# Recognition of a Myb-like domain by a minibinder

The target is a Myb-like domain-containing protein from leotiomyceta.

Target sequence: MSSGVGGAPSVVGQVGMPAPAPRPRGPKLKFTPEDDALLIDLKENKSLTWKQIADFFPGRSSGTLQVRYCTKLKAKTTQWTDETDQKLRTALQDYENEKWRYVSNKVGPGFTPQACRERAAQLSGELPEEVGAEEGL

Starting binder sequence: NEEYEDVFSNMDLLLSTLEEAIEYIDYDALEDTIYAISVYSRNHKISDEDLYRLRRLLKKFKRKIAPDDEEFQKLYRELERIIRDN

The two are predicted to dock like this:
């Protein structure tokens, strides 16, 4: 006869899971900012079902949590599409190019943006140091 | 139901959630659910059966809240208007 686990356990208490919210008390219940943060984390970062999320909120149903999320909290969620990902990549590249133009101007004549970029990488340990072209001058 | 549009198109979910929010006097759940019912009413006709269920819940809500609690009284009037206009 095996010493078995009773029924299927919830995910509460598993590694990487936050603590459940305290059971709400009093005759007039409100969601706290901590409740909202927990709800967002469980839905967006842990990708749990509404039934699983309800296990983290004693005294509240999955329906209440789903309606709250969809009406108040989801509107703050960033949605990344292929189009916006490409815009982000392009903006990061444009900024990187402008950065090295700015840095080159500050270092002075004769120090191209590419040379500054390569030297910065050498100083950070990302590239091996090279003997500079200016050594024979 | 895990789909985005199920909340704003699922009157059974909204009615069960509204009943629970009234039972526990959960202000934020009431506000959220009444807003979602208003969205439903703009996009769907509310059936006569569902209007009857909403009227029953409106009466329960009135009995559960204090007459001088302006926060809940505003929510009550909002739900009453949705029912009246549909």
């Amino acid at each position: 006869m095996s010493s078995g686990v009773g029924g299927a356990p919830s995910v509460v208490g598993q590694v990487g899971m936050p603590a459940p919210a305290p059971r709400p008390r009093g005759p007039k219940l409100k969601f706290t900012p901590e409740d909202d943060a927990l709800l967002i984390d469980l839905k967006e970062n842990k990708s749990l079902t509404w039934k699983q999320i309800a296990d983290f909120f004693p005294g509240r149903s999955s329906g209440t949590l789903q309606v709250r999320y969809c009406t108040k909290l989801k509107a703050k969620t960033t949605q990344w599409t292929d189009e916006t990902d490409q815009k982000l990549r392009t903006a990061l590249q444009d900024y990187e190019n402008e950065k090295w133009r700015y840095v080159s101007n500050k270092v002075g004549p004769g120090f191209t943006p590419q040379a500054c970029r390569e030297r910065a990488a050498q100083l950070s340990g990302e590239l091996p140091e090279e003997v500079g072209a200016e050594e024979g001058l | 139901n895990e789909e985005y549009e199920d909340v704003f198109s699922n009157m059974d979910l909204l009615l069960s959630t509204l009943e629970e929010a009234i039972e526990y006097i959960d202000y934020d759940a009431l506000e959220d659910t009444i807003y979602a019912i208003s969205v439903y009413s703009r996009n769907h006709k509310i059936s006569d059966e569902d209007l009857y269920r909403l009227r029953r819940l409106l009466k329960k809500f009135k009995r559960k809240i204090a007459p001088d609690d302006e926060e809940f009284q505003k929510l009550y009037r909002e739900l009453e208007r949705i029912i009246r206009d549909n």

All structures and binding outcomes described here are computed, and none has been measured.

## Helix 2 and the binder's loops

p.Ile25Leu + p.Asp32Tyr, applied to this binder, yields a looser predicted binder than the template (the best design so far, here the starting one). In helix 2, Asp32 forms salt bridges with the target's Arg68 and Lys72. Tyr32 trades these for contact with target Phe31, Val67, Arg68 and Lys72 and a hydrogen bond to the Thr64 backbone. In the preceding loop, Leu25 loses the backbone hydrogen bond to target Leu29. Either substitution could be responsible.

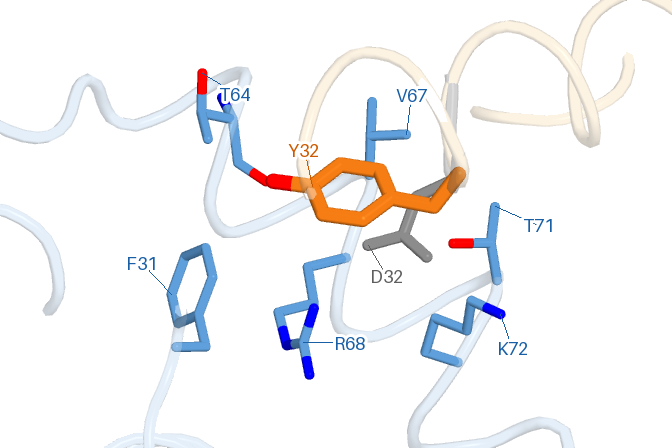
Position 32 in p.Asp32Tyr, with the old side chain in gray, the new in orange, and target residues including Arg68 and Lys72 in blue. Each close-up shows one of several predicted models, with close polar atoms joined by dashes; only those that persist from model to model count as bonds in the text.

As long as p.Asp28Trp is included, the binder is expected to underperform the template. Asp28, early in helix 2, lies against target Lys30 and hydrogen-bonds to the backbone of target Phe31. Tryptophan keeps only the Lys30 contact, which suggests that bulk cannot replace a small hydrogen-bond acceptor here.

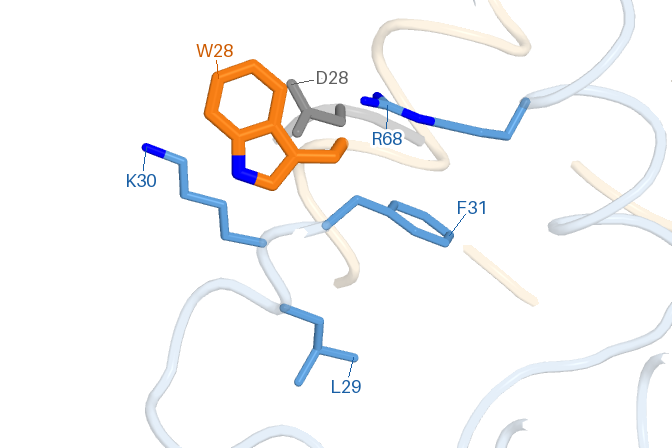
p.Asp28Trp beside the target's Leu29, Lys30, Phe31 and Arg68.

Should the binder carry p.Val7Ile + p.Ile25Lys, its predicted affinity rises. In the N-terminal loop, Ile7 meets target Gln66, Val67 and Cys70 as valine does, and Lys25 keeps the backbone bond to target Leu29. Isoleucine may fill its site better, but the unchanged contacts do not explain the gain or assign it to either substitution. This mutant becomes the template.

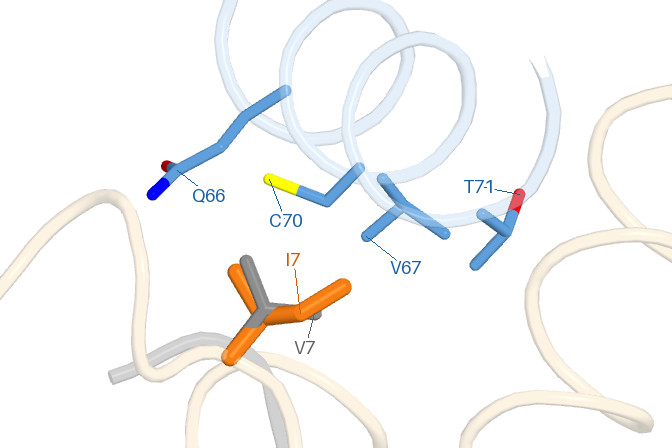
p.Val7Ile with the target's Gln66, Val67, Cys70 and Thr71.

p.Lys25Gln + p.Asp32Gln + p.Glu71Asp gives a mutant modelled to bind more loosely. Gln25 loses the backbone bond to target Leu29. Gln32 still touches target Arg68 and Lys72 but cannot form salt bridges, and the binder's Glu31 also lets go of Lys72. In helix 4, Glu71 pairs with target Lys28 and Lys30, whereas the shorter Asp71 reaches only Lys28. These losses cannot be weighed separately.

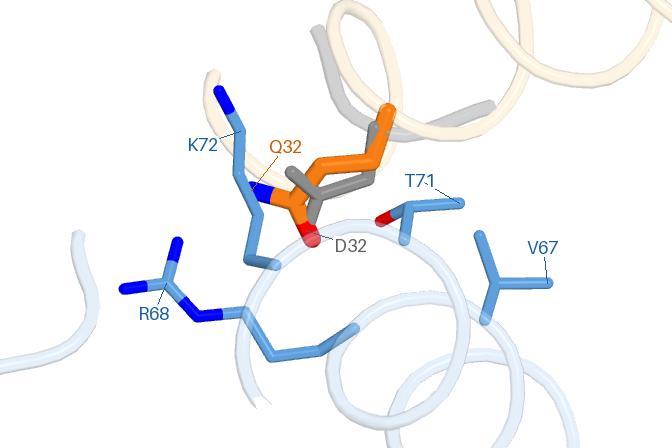
p.Asp32Gln with the target's Val67, Arg68, Thr71 and Lys72.

With p.Glu5Asp + p.Tyr24Trp + p.Glu71Asp included, the binder is predicted to track the template closely. Loop residue 5 gives up a glancing contact with target Gln66, and either aromatic at position 24, in helix 1, merely brushes target Leu29. Asp71 again misses target Lys30, at no evident net cost in this combination. The template is retained.

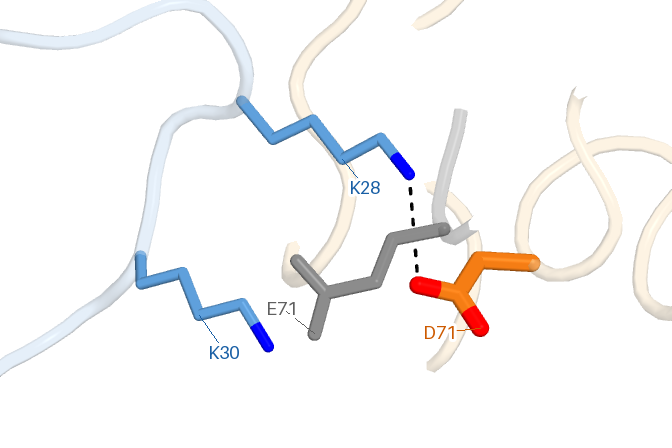
p.Glu71Asp with the target's Lys28 and Lys30.

## Helices 1 and 2 opposite the target's helix

Should the binder carry p.Thr17Ser + p.Asp32Ser, its computed affinity falls sharply. In the template, Thr17 of helix 1 rests against target Val67, and Asp32 pairs with target Arg68 and Lys72. Serine removes a methyl group from the first site and the carboxylate from the second. The mutant has no reliably modelled placement, so the damage cannot be localized.

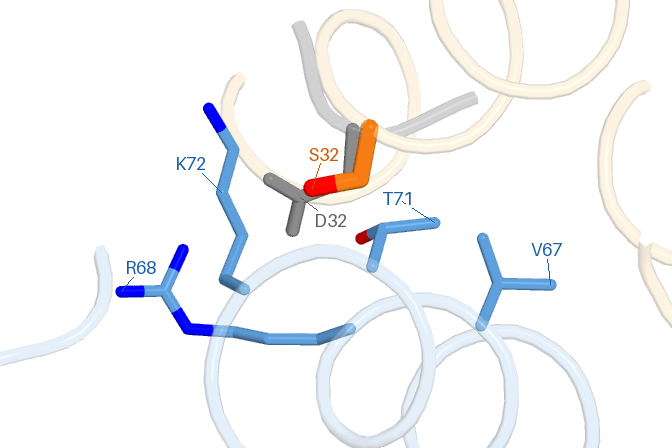
p.Asp32Ser near the target's Val67, Arg68, Thr71 and Lys72.

p.Glu3Gln + p.Asp32Leu yields a weaker predicted binder. Gln3, previously without a steady partner, only grazes target Lys43 and Trp50. Leu32 lies against target Arg68, Thr71 and Lys72 but offers no polar group. The binder's Asp28 gains a salt bridge to Arg68, while its Glu31 loses Lys72 and its Tyr35 loses Thr71. A hydrophobic side chain probably suits this charged patch poorly, although it is not tested alone.

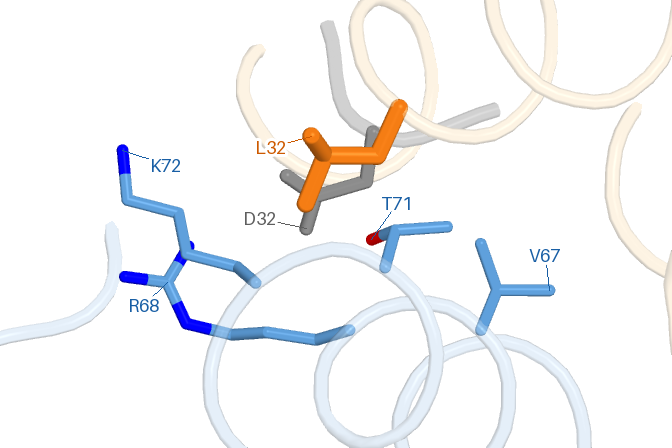
p.Asp32Leu with the target's Val67, Arg68, Thr71 and Lys72.

As long as p.Thr17Trp + p.Glu20Ser + p.Ala36Tyr is present, the binder is expected to fall far short of the template. Large rings replace Thr17, beside target Val67, and Ala36 of helix 2, at the edge of target Thr71. Ser20 replaces the helix 1 glutamate that hydrogen-bonds to target Ser61. Crowding and a lost bond are plausible causes, but the modelled complex is too uncertain to distinguish them.

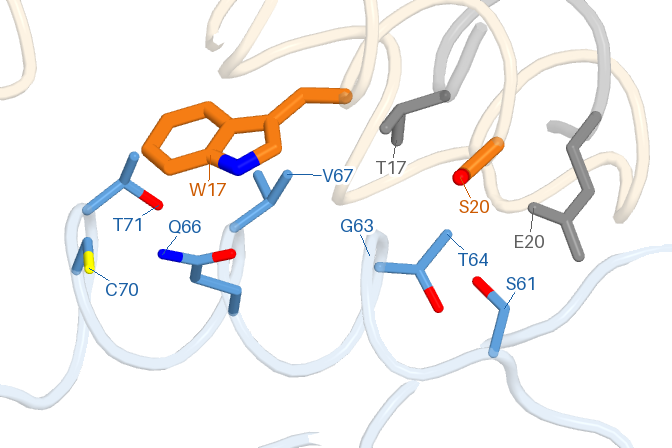
p.Thr17Trp + p.Glu20Ser with target residues including Ser61, Thr64 and Val67.

If the binder carries p.Asp28Ala + p.Asp32Trp, its predicted affinity drops steeply. In the current template, Asp28 engages target Leu29, Lys30 and Phe31, and Asp32 holds target Arg68 and Lys72. The mutant lacks both carboxylates and puts a bulky ring against the target's helix. No dependable binding geometry emerges, so the contribution of each change is unknown.

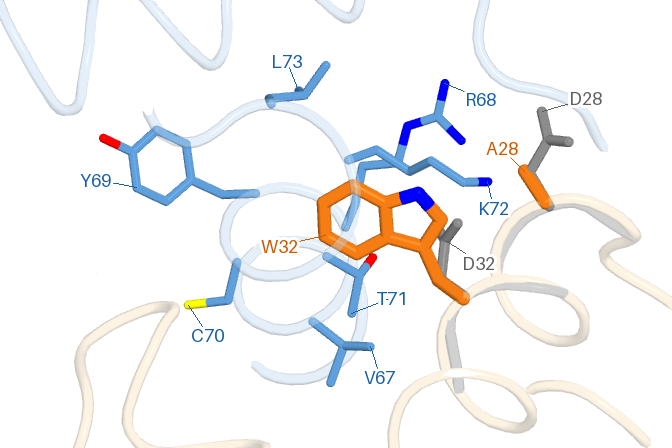
p.Asp28Ala + p.Asp32Trp, laid onto the template's pose, with target residues including Arg68, Thr71 and Lys72.

p.Asp32Asn, applied alone, yields a tighter predicted binder. Asn32 gives up the salt bridges but stays against target Arg68 and hydrogen-bonds to it. The binder's Asp28 now forms a salt bridge with that arginine, while its Glu31 releases target Lys72. Position 32 therefore needs no charge. The inference is that a polar group of aspartate's length fits best, a description that excludes tyrosine, glutamine, serine, leucine and tryptophan. This mutant becomes the template.

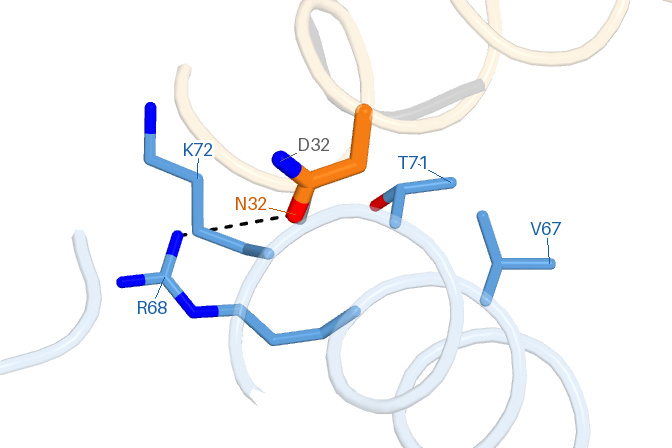
p.Asp32Asn with the target's Val67, Arg68, Thr71 and Lys72.

## The target's Lys28 and Lys30

With p.Tyr27Lys + p.Asp28Met included, the binder is predicted to underperform the template by a wide margin. In helix 2, Tyr27 lies along target Lys28 and Lys30 and bonds backbone to backbone with Leu29, while Asp28 links the target's Phe31 backbone and Arg68. Lys27 brings positive charge toward the lysines, and methionine cannot reproduce aspartate's bonds. Both are likely liabilities, though the mutant cannot be placed with confidence.

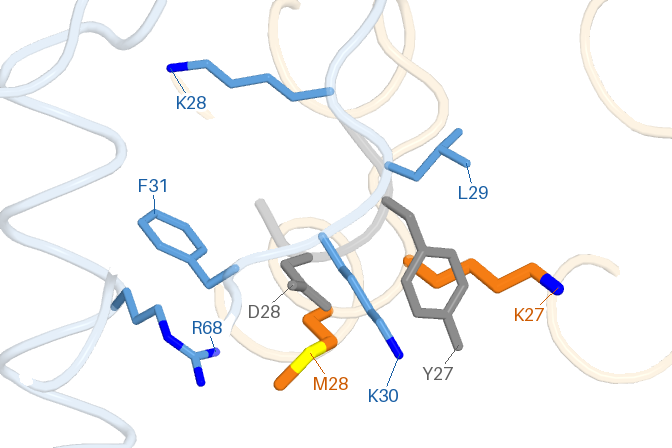
p.Tyr27Lys + p.Asp28Met with the target's Lys28, Leu29, Lys30, Phe31 and Arg68.

Should the binder carry p.Glu71Asp alone, its computed affinity falls. The shorter acid keeps target Lys28 but loses Lys30, and a new contact between binder Glu2 and target Thr49 does not compensate. Glutamate's reach appears useful. Since the same substitution appeared in a mutant that matched an earlier template, its cost may depend on the surrounding sequence.

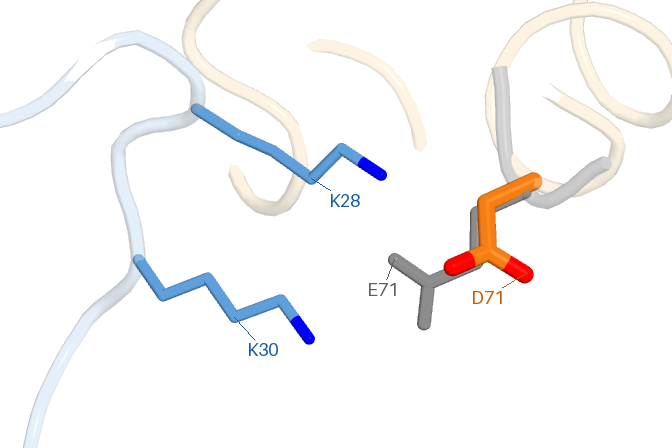
p.Glu71Asp with the target's Lys28 and Lys30.

## The N-terminal loop and other sites around the interface

p.Ile7His yields a far looser predicted binder. Ile7 nestles against target Gln66, Val67 and Cys70, whereas His7 finds no lasting partner. The binder shifts, bringing its Phe8 to Val67 and its Leu13 to Gln66. This patch seems to prefer a branched aliphatic side chain, such as valine or isoleucine, to a polar ring.

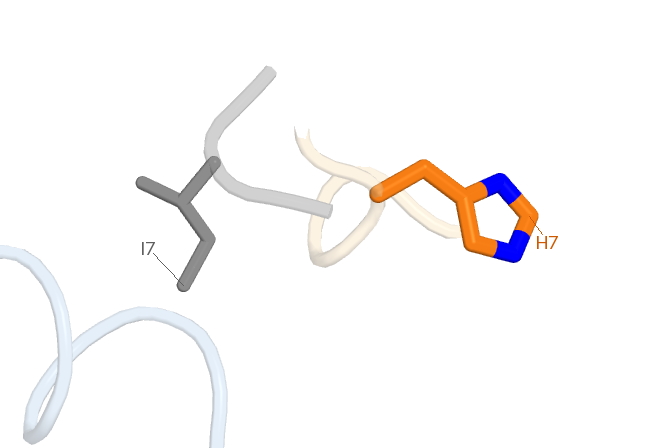
p.Ile7His, with the old binder laid onto the new pose and no target residue near enough to draw.

As long as p.Glu2Arg + p.Asp69Tyr is included, the binder is expected to bind much more weakly than the template. Neither residue at position 2 holds the target steadily. Tyr69 loses the salt bridge that the loop aspartate makes with target Lys28. Binder Lys25 also loses its backbone bond to target Leu29, and binder Tyr27 and Glu71 lose Lys30. This suggests that Asp69 helps secure the target's loop, although added positive charge from Arg2 may also matter.

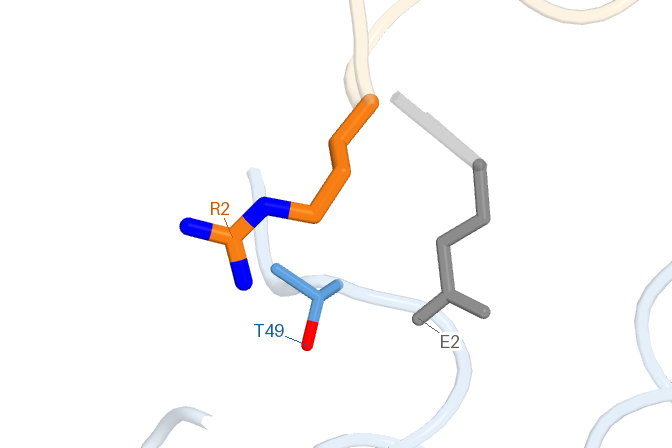
p.Glu2Arg near the target's Thr49, with the old binder laid onto the new pose.

Should the binder carry p.Phe8Tyr + p.Tyr24Lys + p.Asp48Lys, its predicted affinity rises. Tyr8 preserves the ring's contact with target Thr71 and adds a hydrogen bond to the Cys70 backbone, presumably through its hydroxyl. Lys24 replaces a marginal contact with a hydrogen bond to the backbone of target Gly59. Position 48, in helix 3, has no steady partner before or after. The new bonds plausibly explain the gain, but no substitution is isolated. This mutant becomes the template.

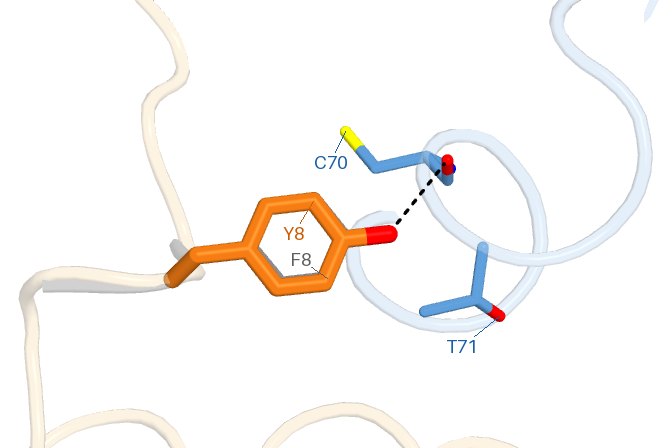
p.Phe8Tyr with the target's Cys70 and Thr71.

p.Glu5Tyr + p.Tyr27Asp gives a mutant modelled to bind far more loosely. Asp27 keeps the backbone bond to target Leu29 and gains salt bridges with Lys28 and Lys30, but no longer lies along Lys28. Tyr5 loses a faint contact with target Gln66, and binder Tyr8 loses its bond to target Cys70. Added salt bridges do not guarantee improvement: the ring at position 27 may be worth more, or Tyr5 may disturb its loop.

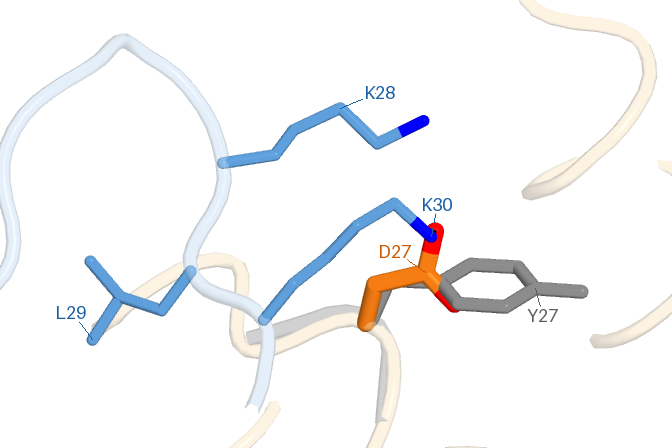
p.Tyr27Asp with the target's Lys28, Leu29 and Lys30.

## What the target wants from a binder

The best design carries p.Val7Ile + p.Phe8Tyr + p.Tyr24Lys + p.Ile25Lys + p.Asp32Asn + p.Asp48Lys. It has a confidently modelled interface and is predicted to bind far better than the starting design.

Final binder sequence: NEEYEDIYSNMDLLLSTLEEAIEKKDYDALENTIYAISVYSRNHKISKEDLYRLRRLLKKFKRKIAPDDEEFQKLYRELERIIRDN

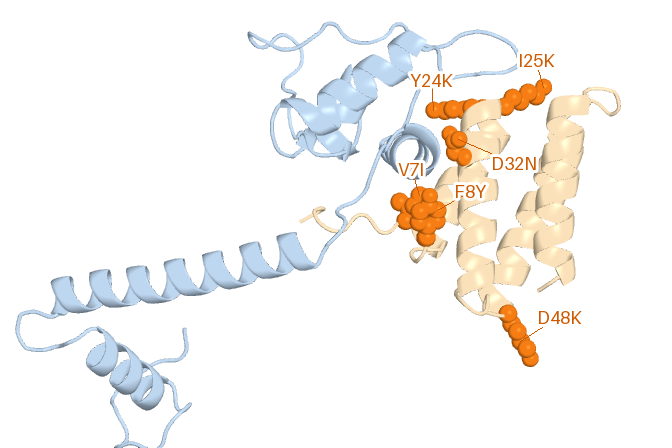
The final complex, with the target in pale blue, the binder in pale orange, and side chains that differ from the start as orange spheres.

Along the target's basic loop, the predictions favor backbone hydrogen bonds from binder Lys25 and Tyr27 to target Leu29, with the tyrosine ring against the flanking lysines. Binder Asp69 and Phe72 meet target Lys28, and Glu71 is long enough to reach Lys30 as well. Binder Asp28 connects the target's Phe31 backbone with Arg68, and binder Asp26 pairs with target Arg60.

Along the target's helix, the predictions favor a branched aliphatic residue at binder position 7, tyrosines at 8 and 35 against target Thr71, a compact threonine at 17 against Thr64 and Val67, and asparagine at 32 facing Arg68. Nearby, binder Glu20 and Lys24 hydrogen-bond to target Ser61 and Gly59.

The predictions disfavor histidine at binder position 7, tryptophan at 28 and, in the final context, probably a shorter acid at 71. On the less direct evidence of combined substitutions, they also disfavor bulky or hydrophobic residues at 32 and the replacement of Thr17, Tyr27 or Asp69.